The target was a histidine kinase from Alphaproteobacteria.

Target sequence: MYVTVHIVEDDFGVSDALSILVEGMGHEAVVYPDAESFFEGEPPVSGDLVIVDLGLPGVSGAQVVRWLGEFRDPPKVIVISGQPGNRLREMLSGINPFAFLRKPLSEEELAPYL

Starting nanobody, numbered sequentially rather than by an antibody scheme: QWQLVESGGGLVQAGGSLRLSCTASGRISSRGGFGWYRQTAGNEREWVAFIDSRGNTLYADSVKGRFTISRDNAKNTVYLQMNSLKPEDTAVYYCARGEYSRSRRSVKRYWGQGTPVTVSS

Predicted starting complex, target first:
């Protein structure tokens, strides 16, 4: 099944690696360097996947997750972070993502969601 | 092809109001969102407000409760109603829209030319 994967990530190395991984799995990747670019584009549809870094500059990744959760038929949302595990509980406070994955991601970790 | 044109800026006293408009000329998708930004000399543009294609809005803390963003899809126009203006709101105001760039494999932001707003004390 063909899926559009929206990647909201300010680190070019991470977003490039993720886009290569997603496209290698047979899906389309769209990269957004910040939340602002994501909000200004066409919003995702319910069959899409959104991968969002919690550590975005400006508008936070948590705010992206909250906004998507207000959709009538929201896409699946995976949050990603490179932060140590002891800060994860605070970073995830008040949001309910479909999954959380630590950077760097592998095909094996991502495949169950595609 | 399309472009964004801002209007409605000018000189206003503190406490006053202005309504900015941003019209997209040409063919433009109704599914995209719009953002308003502002910039003072020597500084980076700062985000002010967003509106998505469904009418959901977000505001920067500095303008929340004073500014209202809205859109009229039939006119391809987005508005920024600015009330209770303060001298620190003085800036050139820009609207922006994202569009997918196949060559970059990412969303590229496009800007209008800007409309200056001056708030005198």
């Amino acid at each position: 099944m063909y899926v559009t994967v929206h990647i909201v990530e300010d680190d070019f190395g991470v977003s490039d690696a993720l886009s290569i991984l997603v496209e290698g799995m047979g899906h389309e990747a769209v990269v957004y360097p910040d939340a602002e670019s994501f909000f200004e584009g066409e919003p995702p549809v319910s069959g899409d996947l959104v991968i969002v870094d919690l550590g975005l500059p400006g508008v936070s990744g948590a705010q992206v997750v909250r906004w998507l959760g207000e959709f009538r038929d929201p896409p699946k949302v995976i949050v990603i972070s490179g932060q140590p595990g002891n800060r994860l509980r605070e970073m995830l406070s008040g949001i309910n993502p479909f999954a959380f994955l630590r950077k760097p991601l592998s095909e094996e970790e991502l495949a169950p969601y595609l | 092809q399309w472009q964004l044109v801002e209007s409605g800026g000018g000189l206003v006293q503190a406490g006053g109001s202005l309504r900015l408009s941003c019209t997209a000329s040409g063919r433009i998708s109704s599914r995209g969102g719009f953002g308003w930004y502002r910039q003072t000399a020597g500084n980076e543009r700062e985000w002010v407000a967003f509106i998505d294609s469904r009418g959901n809005t977000l505001y920067a803390d500095s303008v929340k409760g004073r500014f209202t963003i809205s859109r009229d899809n039939a006119k391809n126009t987005v508005y920024l109603q600015m009330n209770s203006l303060k001298p620190e709101d003085t800036a050139v105001y820009y609207c922006a829209r994202g569009e997918y760039s196949r060559s970059r494999r990412s969303v590229k932001r496009y800007w209008g030319q800007g409309t200056p707003v001056t708030v005198s004390s």

All structures and outcomes were computed rather than measured, with each effect judged by comparing predicted interfaces.

## Mutant 1: R54Y and S106T

In the starting binder, Arg54 of CDR2 rested against target Phe71, and Ser106 of CDR3 against target Val31. With R54Y and S106T, predicted binding held steady, so the starting design remained the current lead. Tyr54 reached target Pro43 as well as Phe71, while Thr106 only grazed Val31. This nonpolar patch appeared to accept either an aromatic ring or the aliphatic stem of arginine.

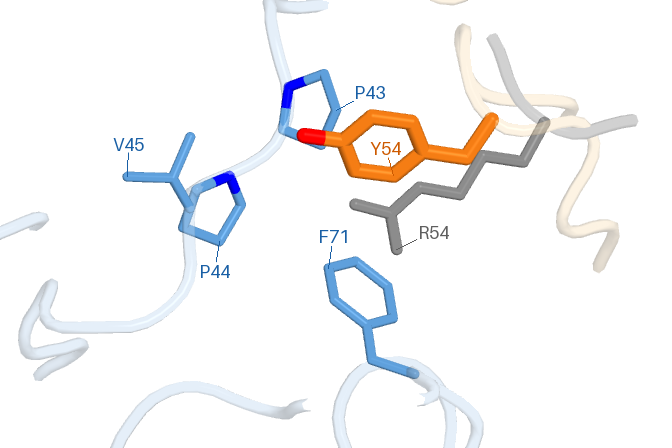
R54Y with target Pro43, Pro44, Val45 and Phe71, showing the old side chain in gray, the new one in orange and target residues in blue. In every panel, a dashed line is a polar contact in that particular model; some don't hold up in repeat predictions, and the text doesn't count them.

## Mutant 2: F50E and R109Y

F50E replaced a CDR2 ring that lay against target Glu36, Phe39 and Glu40. R109Y replaced a CDR3 arginine that formed salt bridges with target Asp34 and Glu40 and a hydrogen bond with Ser37. The predicted binding outlook was strongly negative, and the binder could not be placed reliably. Adding a negative charge and removing a positive one probably both suited this acidic surface poorly.

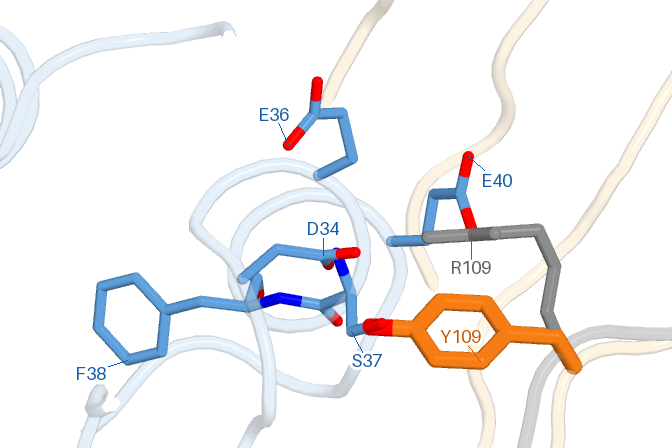
R109Y laid onto the earlier design's pose, with target Asp34, Glu36, Ser37 and Glu40.

## Mutant 3: F50M and R109Y

F50M put a flexible, uncharged side chain where the binder's ring had met target Phe39, and R109Y again removed the partner of target Asp34 and Glu40. The computed verdict was a severely impaired binder, with no dependable pose. Charge at position 50 could not explain this result, which left the loss of the ring, the arginine or both as likely causes.

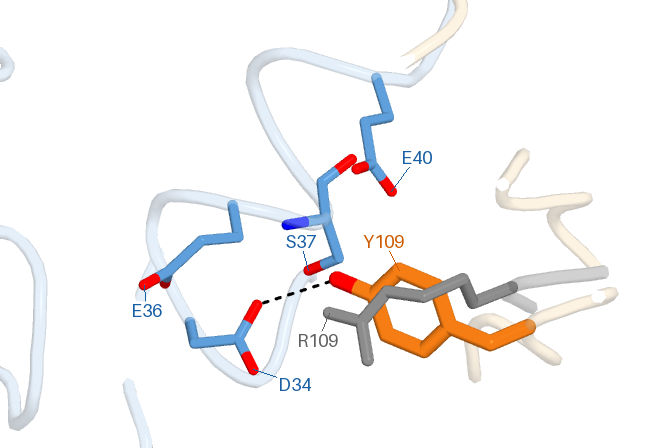
R109Y beside target Asp34, Glu36, Ser37 and Glu40.

## Mutant 4: G35P and R109Y

G35P altered a CDR1 glycine in marginal contact with target Glu40, while R109Y removed the salt-bridging arginine. Under these replacements, the interface was predicted to become weaker, and its geometry was uncertain. The recurrence of R109Y cast suspicion on the lost charge pairing, although proline could also have distorted the binder's backbone.

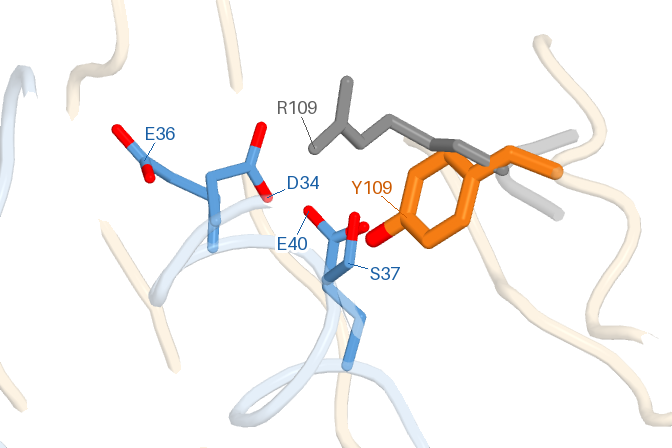
R109Y superimposed on the earlier design's pose, near target Asp34, Glu36, Ser37 and Glu40.

## Mutant 5: G98R and S106N

In CDR3, Gly98 shared a main-chain hydrogen bond with target Glu40, and Ser106 touched target Val31. When G98R and S106N were tried, modelled binding dropped, and no trustworthy arrangement emerged. Arginine might have complemented the nearby acids, but its bulk may have prevented the backbones from approaching closely. The effect of Asn106 was not separated.

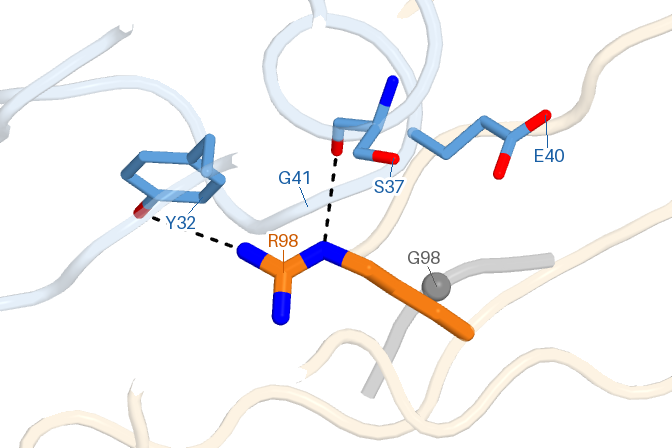
G98R with target Tyr32, Ser37, Glu40 and Gly41.

## Mutant 6: R97P and S106N

R97P changed a CDR3 residue that only brushed target Glu40, and S106N again changed the serine beside target Val31. The outlook for binding was computed to be very poor, with the binder's position unresolved. Proline lacks a backbone amide hydrogen and may have disrupted the strand entering CDR3, although Asn106, shared with the previous mutant, could also have contributed.

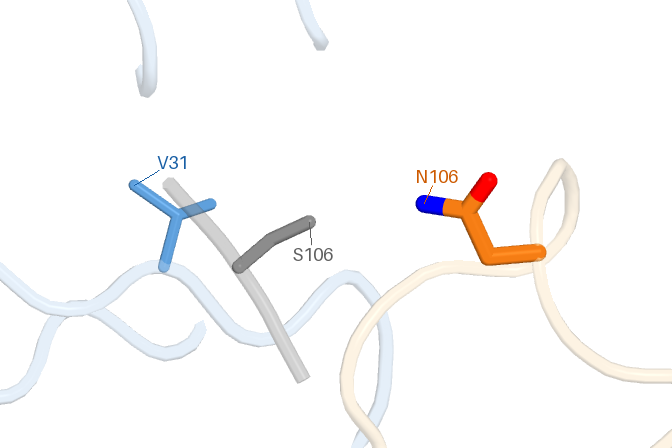
S106N laid onto the earlier design's pose, beside target Val31.

## Mutant 7: R54D and Y100I

R54D replaced the CDR2 arginine on target Phe71, and Y100I replaced a CDR3 tyrosine on target Val30. The prediction indicated a roughly equivalent binder, and the current lead was kept. Asp54 made no persistent contact, whereas Ile100 still met Val30, suggesting that an aliphatic side chain sufficed there. Gains elsewhere, including binder Phe50 against target Trp67, may have offset losses such as the backbone bond from binder Gly33 to target Glu40.

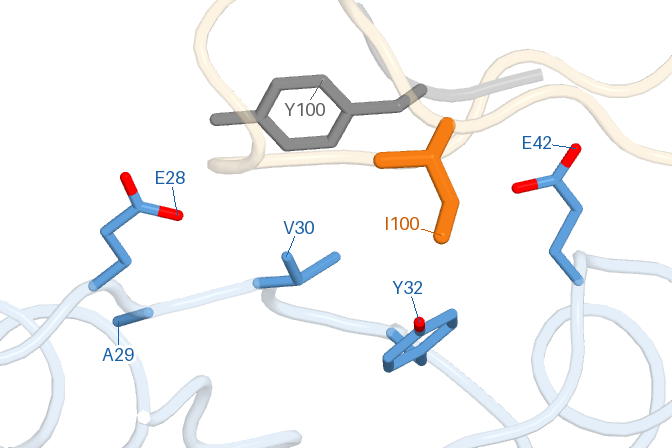
Y100I with target Glu28, Ala29, Val30, Tyr32 and Glu42.

## Mutant 8: D52N and S106T

Asp52 of CDR2 lay against target Trp67 and hydrogen-bonded to it, while Ser106 of CDR3 contacted target Val31. Under D52N and S106T, the modelled interface became stronger, and this mutant became the current lead.

Asn52 lost the hydrogen bond but touched both Pro43 and Trp67 of the target, and Thr106 had no lasting contact. Binder Arg54 gained a hydrogen bond to the backbone of target Pro44, and binder Arg102 paired with target Glu28, although binder Val107 lost its backbone bond to target Val31. A neutral amide was plausibly easier to bury than a carboxylate in this nonpolar patch, but neither replacement was tested alone.

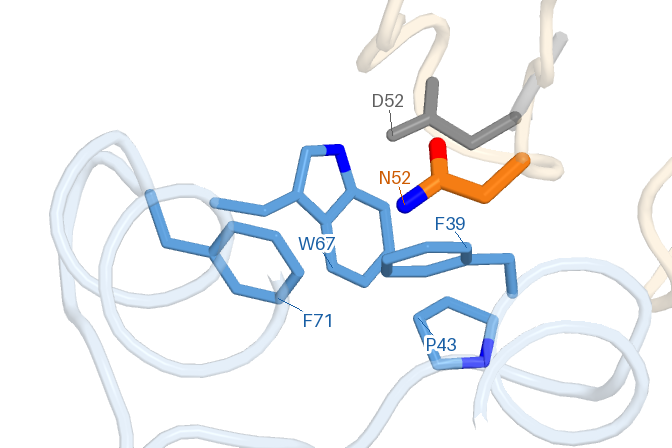
D52N among target Phe39, Pro43, Trp67 and Phe71.

## Mutant 9: R31H and G35N

Within CDR1, Arg31 formed a salt bridge with target Glu42, and Gly35 lay just within reach of target Glu40. With R31H and G35N, predicted binding fell sharply, and the complex could not be modelled with confidence. Histidine, shorter and mostly uncharged, probably could not sustain the salt bridge, and asparagine may have crowded the space left by glycine.

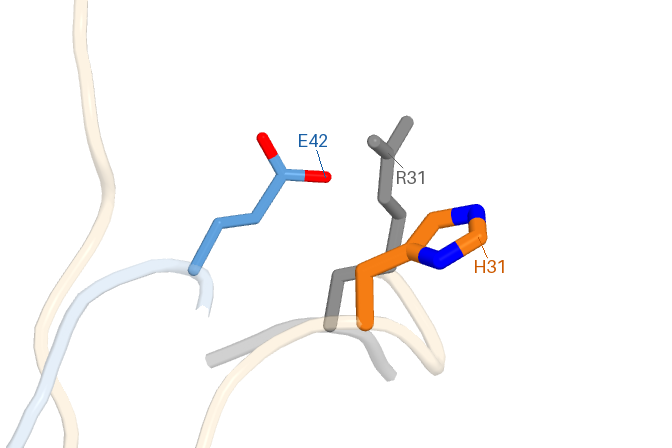
R31H beside target Glu42.

## Mutant 10: F34Y and Y100L

F34Y added a hydroxyl to a CDR1 residue that scarcely met target Glu40. Y100L removed the CDR3 ring resting on target Val30 and Val31. The predicted binding outlook was positive, and both replacements were carried into the current lead.

Tyr34 and Leu100 made only glancing contact with the target. Binder Val107 regained its backbone bond to target Val31, while salt bridges from binder Arg102 to target Glu28 and from binder Arg109 to target Glu40 disappeared. The benefit may have been indirect, through better seating of CDR3 along the target strand.

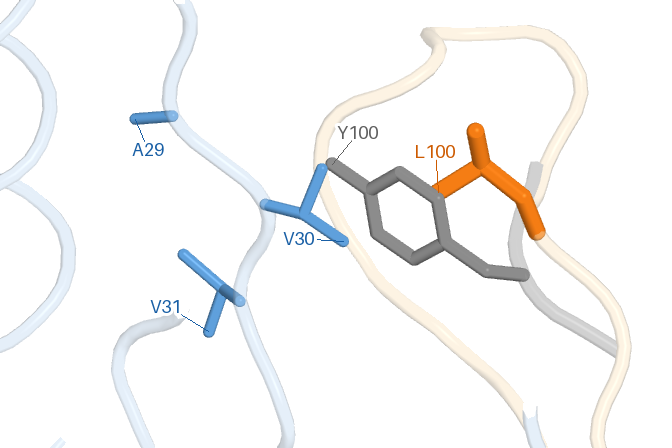
Y100L with target Ala29, Val30 and Val31.

## Mutant 11: S29K and R109N

S29K replaced a CDR1 serine hydrogen-bonded to target Glu42. R109N replaced the CDR3 arginine, which now paired with target Asp34 and lay across Glu36, Ser37 and Glu40. The modelled verdict was a greatly impaired binder that lacked a reliable pose. Asparagine had neither the reach nor the charge of arginine, a likely handicap here, though Lys29 may have shared responsibility.

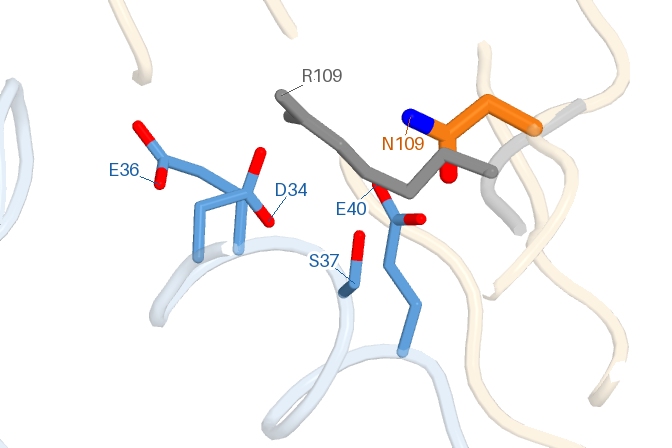
R109N with target Asp34, Glu36, Ser37 and Glu40.

## Mutant 12: S101D and R104T

In CDR3, Ser101 had no consistent target partner, and Arg104 formed a salt bridge with target Glu28. Under S101D and R104T, the interface was predicted to strengthen, making this mutant the current lead. Neither new residue engaged the target steadily, but binder Thr106 settled against target Pro33, and binder Arg109 recovered its salt bridge with target Glu40. The pair may have favored a loop shape that improved neighboring contacts.

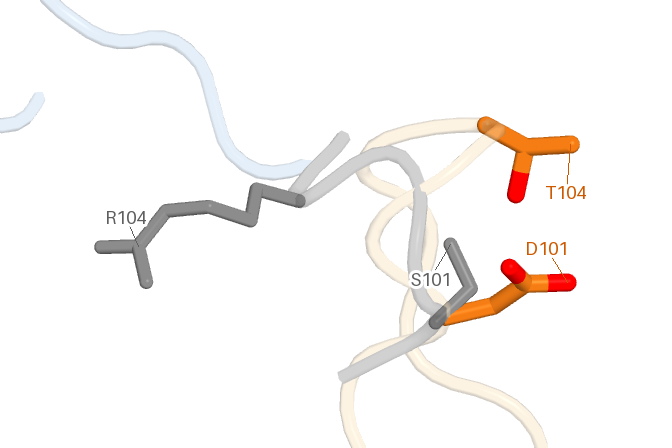
R104T and S101D, with the old binder laid onto the new pose and no target residue near enough to draw.

## Mutant 13: Y34R and N56V

Tyr34 of CDR1 grazed target Glu40, and Asn56 of CDR2 lay against target Trp67 and Phe71. When Y34R and N56V were introduced, computed binding dropped steeply. Arg34 gained no salt bridge, Val56 retained only Trp67, and binder Leu58 lost contact with target Gln63. Reduced coverage of the aromatic patch was one possible cause, and disturbance of CDR1 by the new charge was another.

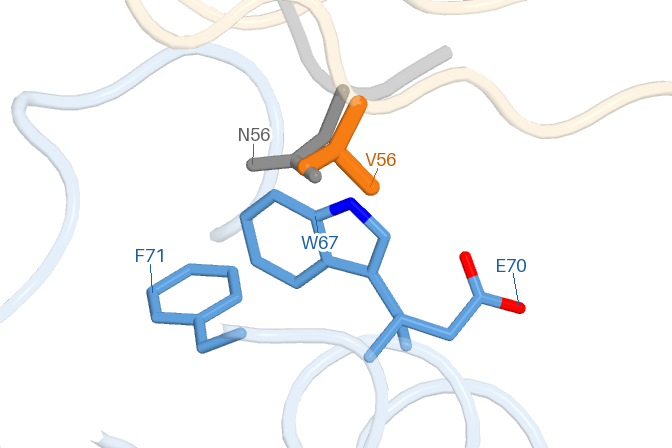
N56V beside target Trp67, Glu70 and Phe71.

## Mutant 14: R31K and G33K

R31K shortened the CDR1 partner of target Glu42, and G33K added a side chain where the binder's backbone bonded to that of target Glu40. The expected effect on binding was strongly negative, and no well-defined complex resulted. Extra positive charge was evidently insufficient. Lys33 may have obstructed the backbone contact, and Lys31 may have reproduced arginine's bonding geometry poorly.

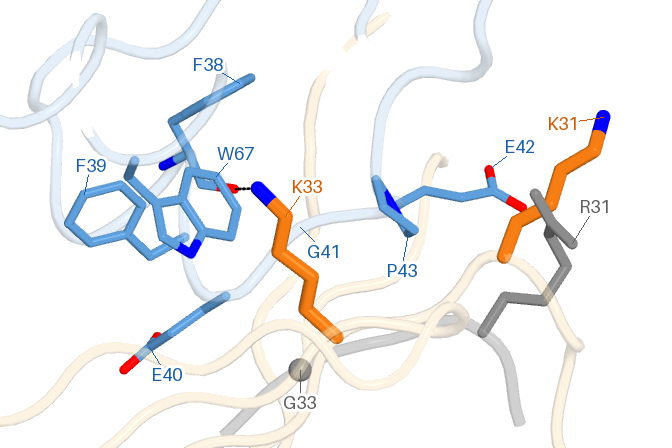
G33K and R31K with target Phe38 through Pro43 and Trp67.

## Mutant 15: S29K and G35A

S29K and G35A both altered CDR1, where Ser29 no longer held a steady target contact and Gly35 lightly touched target Glu40. The predicted verdict was a much poorer binder. Lys29 found no stable partner. Ala35 pressed against Glu40, while binder Tyr37 lost its packing there and binder Leu58 parted from target Gln63. Even a methyl group may have upset the fit around Glu40, consistent with the other Gly35 mutants.

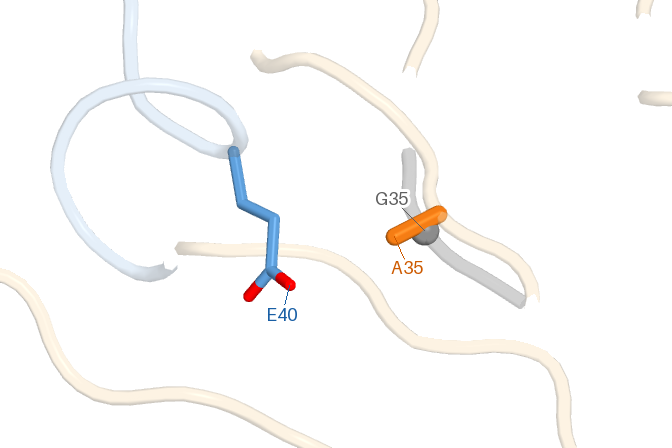
G35A beside target Glu40.

## Mutant 16: Y34F and L100Y

Y34F and L100Y restored the binder's starting residues at positions that only skimmed target Glu40 and Val30, respectively. Under this reversal, the computed interface became weaker. Phe34 remained marginal, and Tyr100 again rested on Val30. These contacts did not explain the decline, but the result supported the pair adopted in mutant 10 without showing which member mattered.

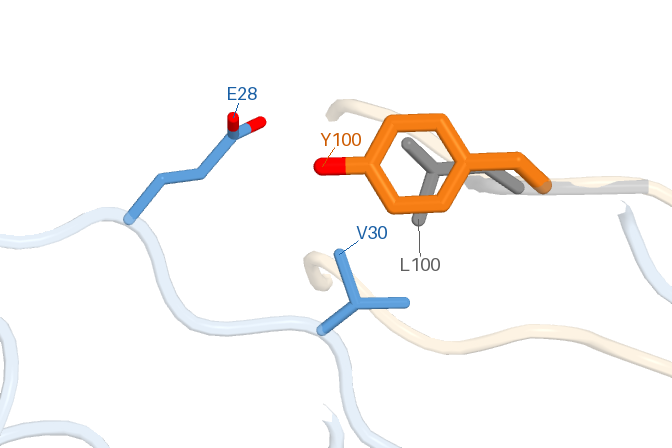
L100Y with target Glu28 and Val30.

## Mutant 17: R31E and R105W

Arg31 of CDR1 paired with target Glu42, while Arg105 of CDR3 paired with target Glu23 and made a backbone bond to target Val31. With R31E and R105W, modelled binding declined. Glu31 still touched Glu42, and Trp105 kept the backbone bond while leaning on target Glu28. The original salt bridges vanished, as did that between binder Arg109 and target Glu40, so poorer charge complementarity was the likely reason.

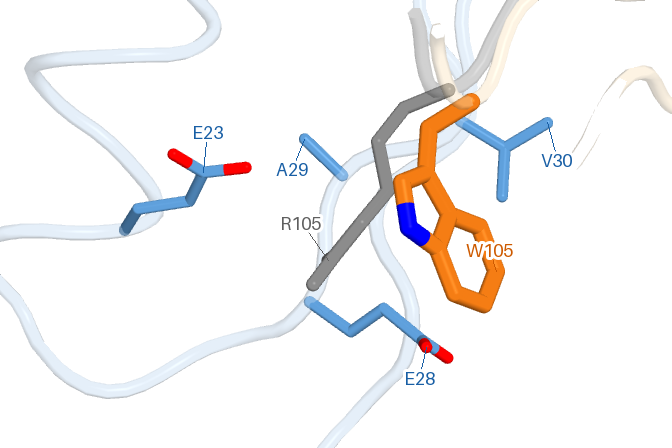
R105W with target Glu23, Glu28, Ala29 and Val30.

## Mutant 18: R31Y and R54D

R31Y removed the CDR1 charge facing target Glu42. R54D replaced the CDR2 arginine that touched target Pro43 and Phe71 and bonded to the Pro44 backbone. The predicted binding outlook was very unfavorable. Both new residues made only faint contacts, and binder Arg109 lost its salt bridge with target Glu40. The tolerance of R54D in mutant 7 pointed toward position 31, although Arg54 had since acquired contacts that may also have mattered.

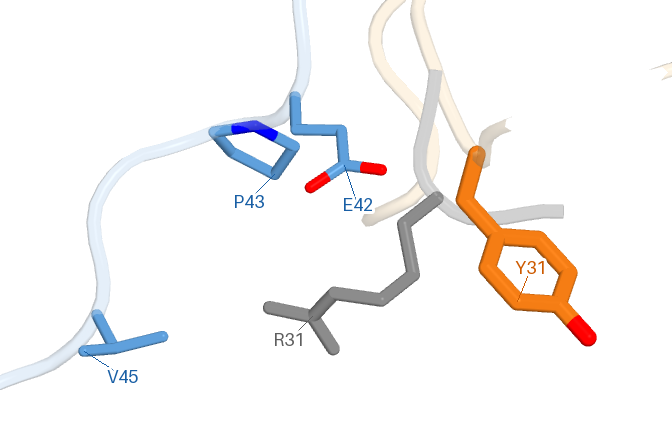
R31Y near target Glu42, Pro43 and Val45.

## Mutant 19: Y34H and A96Y

Tyr34 of CDR1 and Ala96 at the base of CDR3 each had slight contact with target Glu40. Under Y34H and A96Y, the interface was predicted to become far weaker. His34 had no regular contact, Tyr96 brushed target Asp34, and the binder shifted. Despite some new contacts, binder Gly33 lost its backbone bond to target Glu40, and binder Arg31 no longer lay against target Glu42. The bulk of Tyr96 may have forced this rearrangement, though its effect was not isolated.

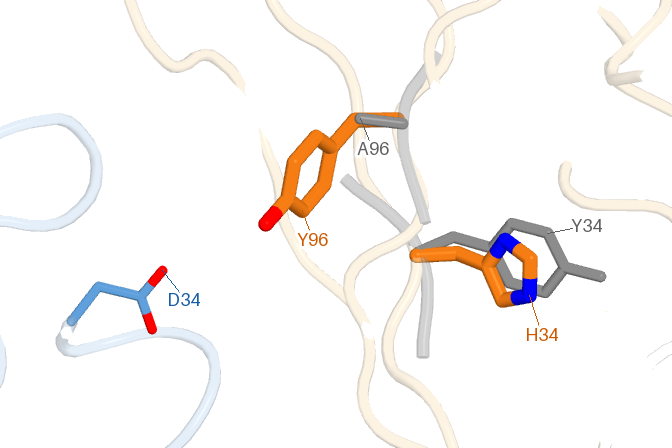
A96Y and Y34H near target Asp34, with the old binder laid onto the new pose.

## Final design and target preferences

Mutant 12 was the best design overall, carrying F34Y, D52N, Y100L, S101D, R104T and S106T. Its predicted binding was far better than that of the starting nanobody, and its interface was modelled with confidence.

Final sequence: QWQLVESGGGLVQAGGSLRLSCTASGRISSRGGYGWYRQTAGNEREWVAFINSRGNTLYADSVKGRFTISRDNAKNTVYLQMNSLKPEDTAVYYCARGELDRSTRTVKRYWGQGTPVTVSS

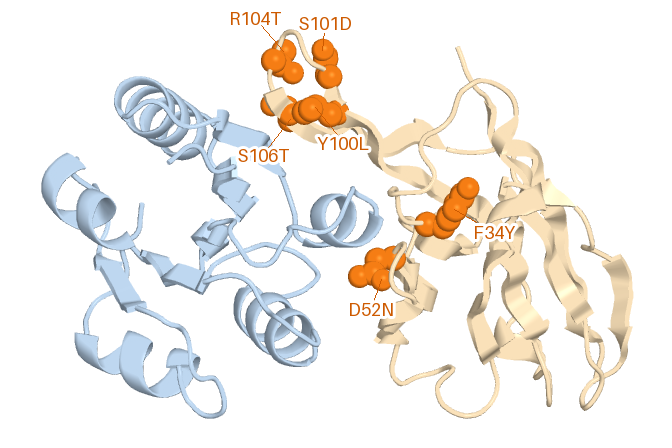
The final complex, with the target in pale blue, the binder in pale orange and side chains that differ from the start as orange spheres.

The predictions favored arginines placed against particular target acids: binder Arg31 at Glu42, Arg105 at Glu23, and Arg109 at Asp34 and Glu40. Placement appeared to matter more than net charge, since salt bridges to target Glu28 were dispensable. Around target Glu40, they favored binder glycines at 33, 35 and 98, leaving room for backbone hydrogen bonds and for framework Tyr37. Binder Arg105 and Val107 bonded through their backbones to target Val31, with Thr106 packed alongside.

On the target's nonpolar surface, the favored binder set hydrophobic Phe50 and Leu58 against Phe39, Trp47 against Val59, neutral Asn52 and Asn56 against Trp67, and Arg54 across Pro43 and Phe71. Binder Tyr34 with Leu100, and Asp101 with Thr104, were preferred despite little direct contact.

The predictions disfavored replacing the binder's arginines at 31, 105 and 109, enlarging its residues near target Glu40, introducing proline at 35 or 97, and placing acids at 31 or 50. Because replacements were always made in pairs, each single-position preference remained an inference.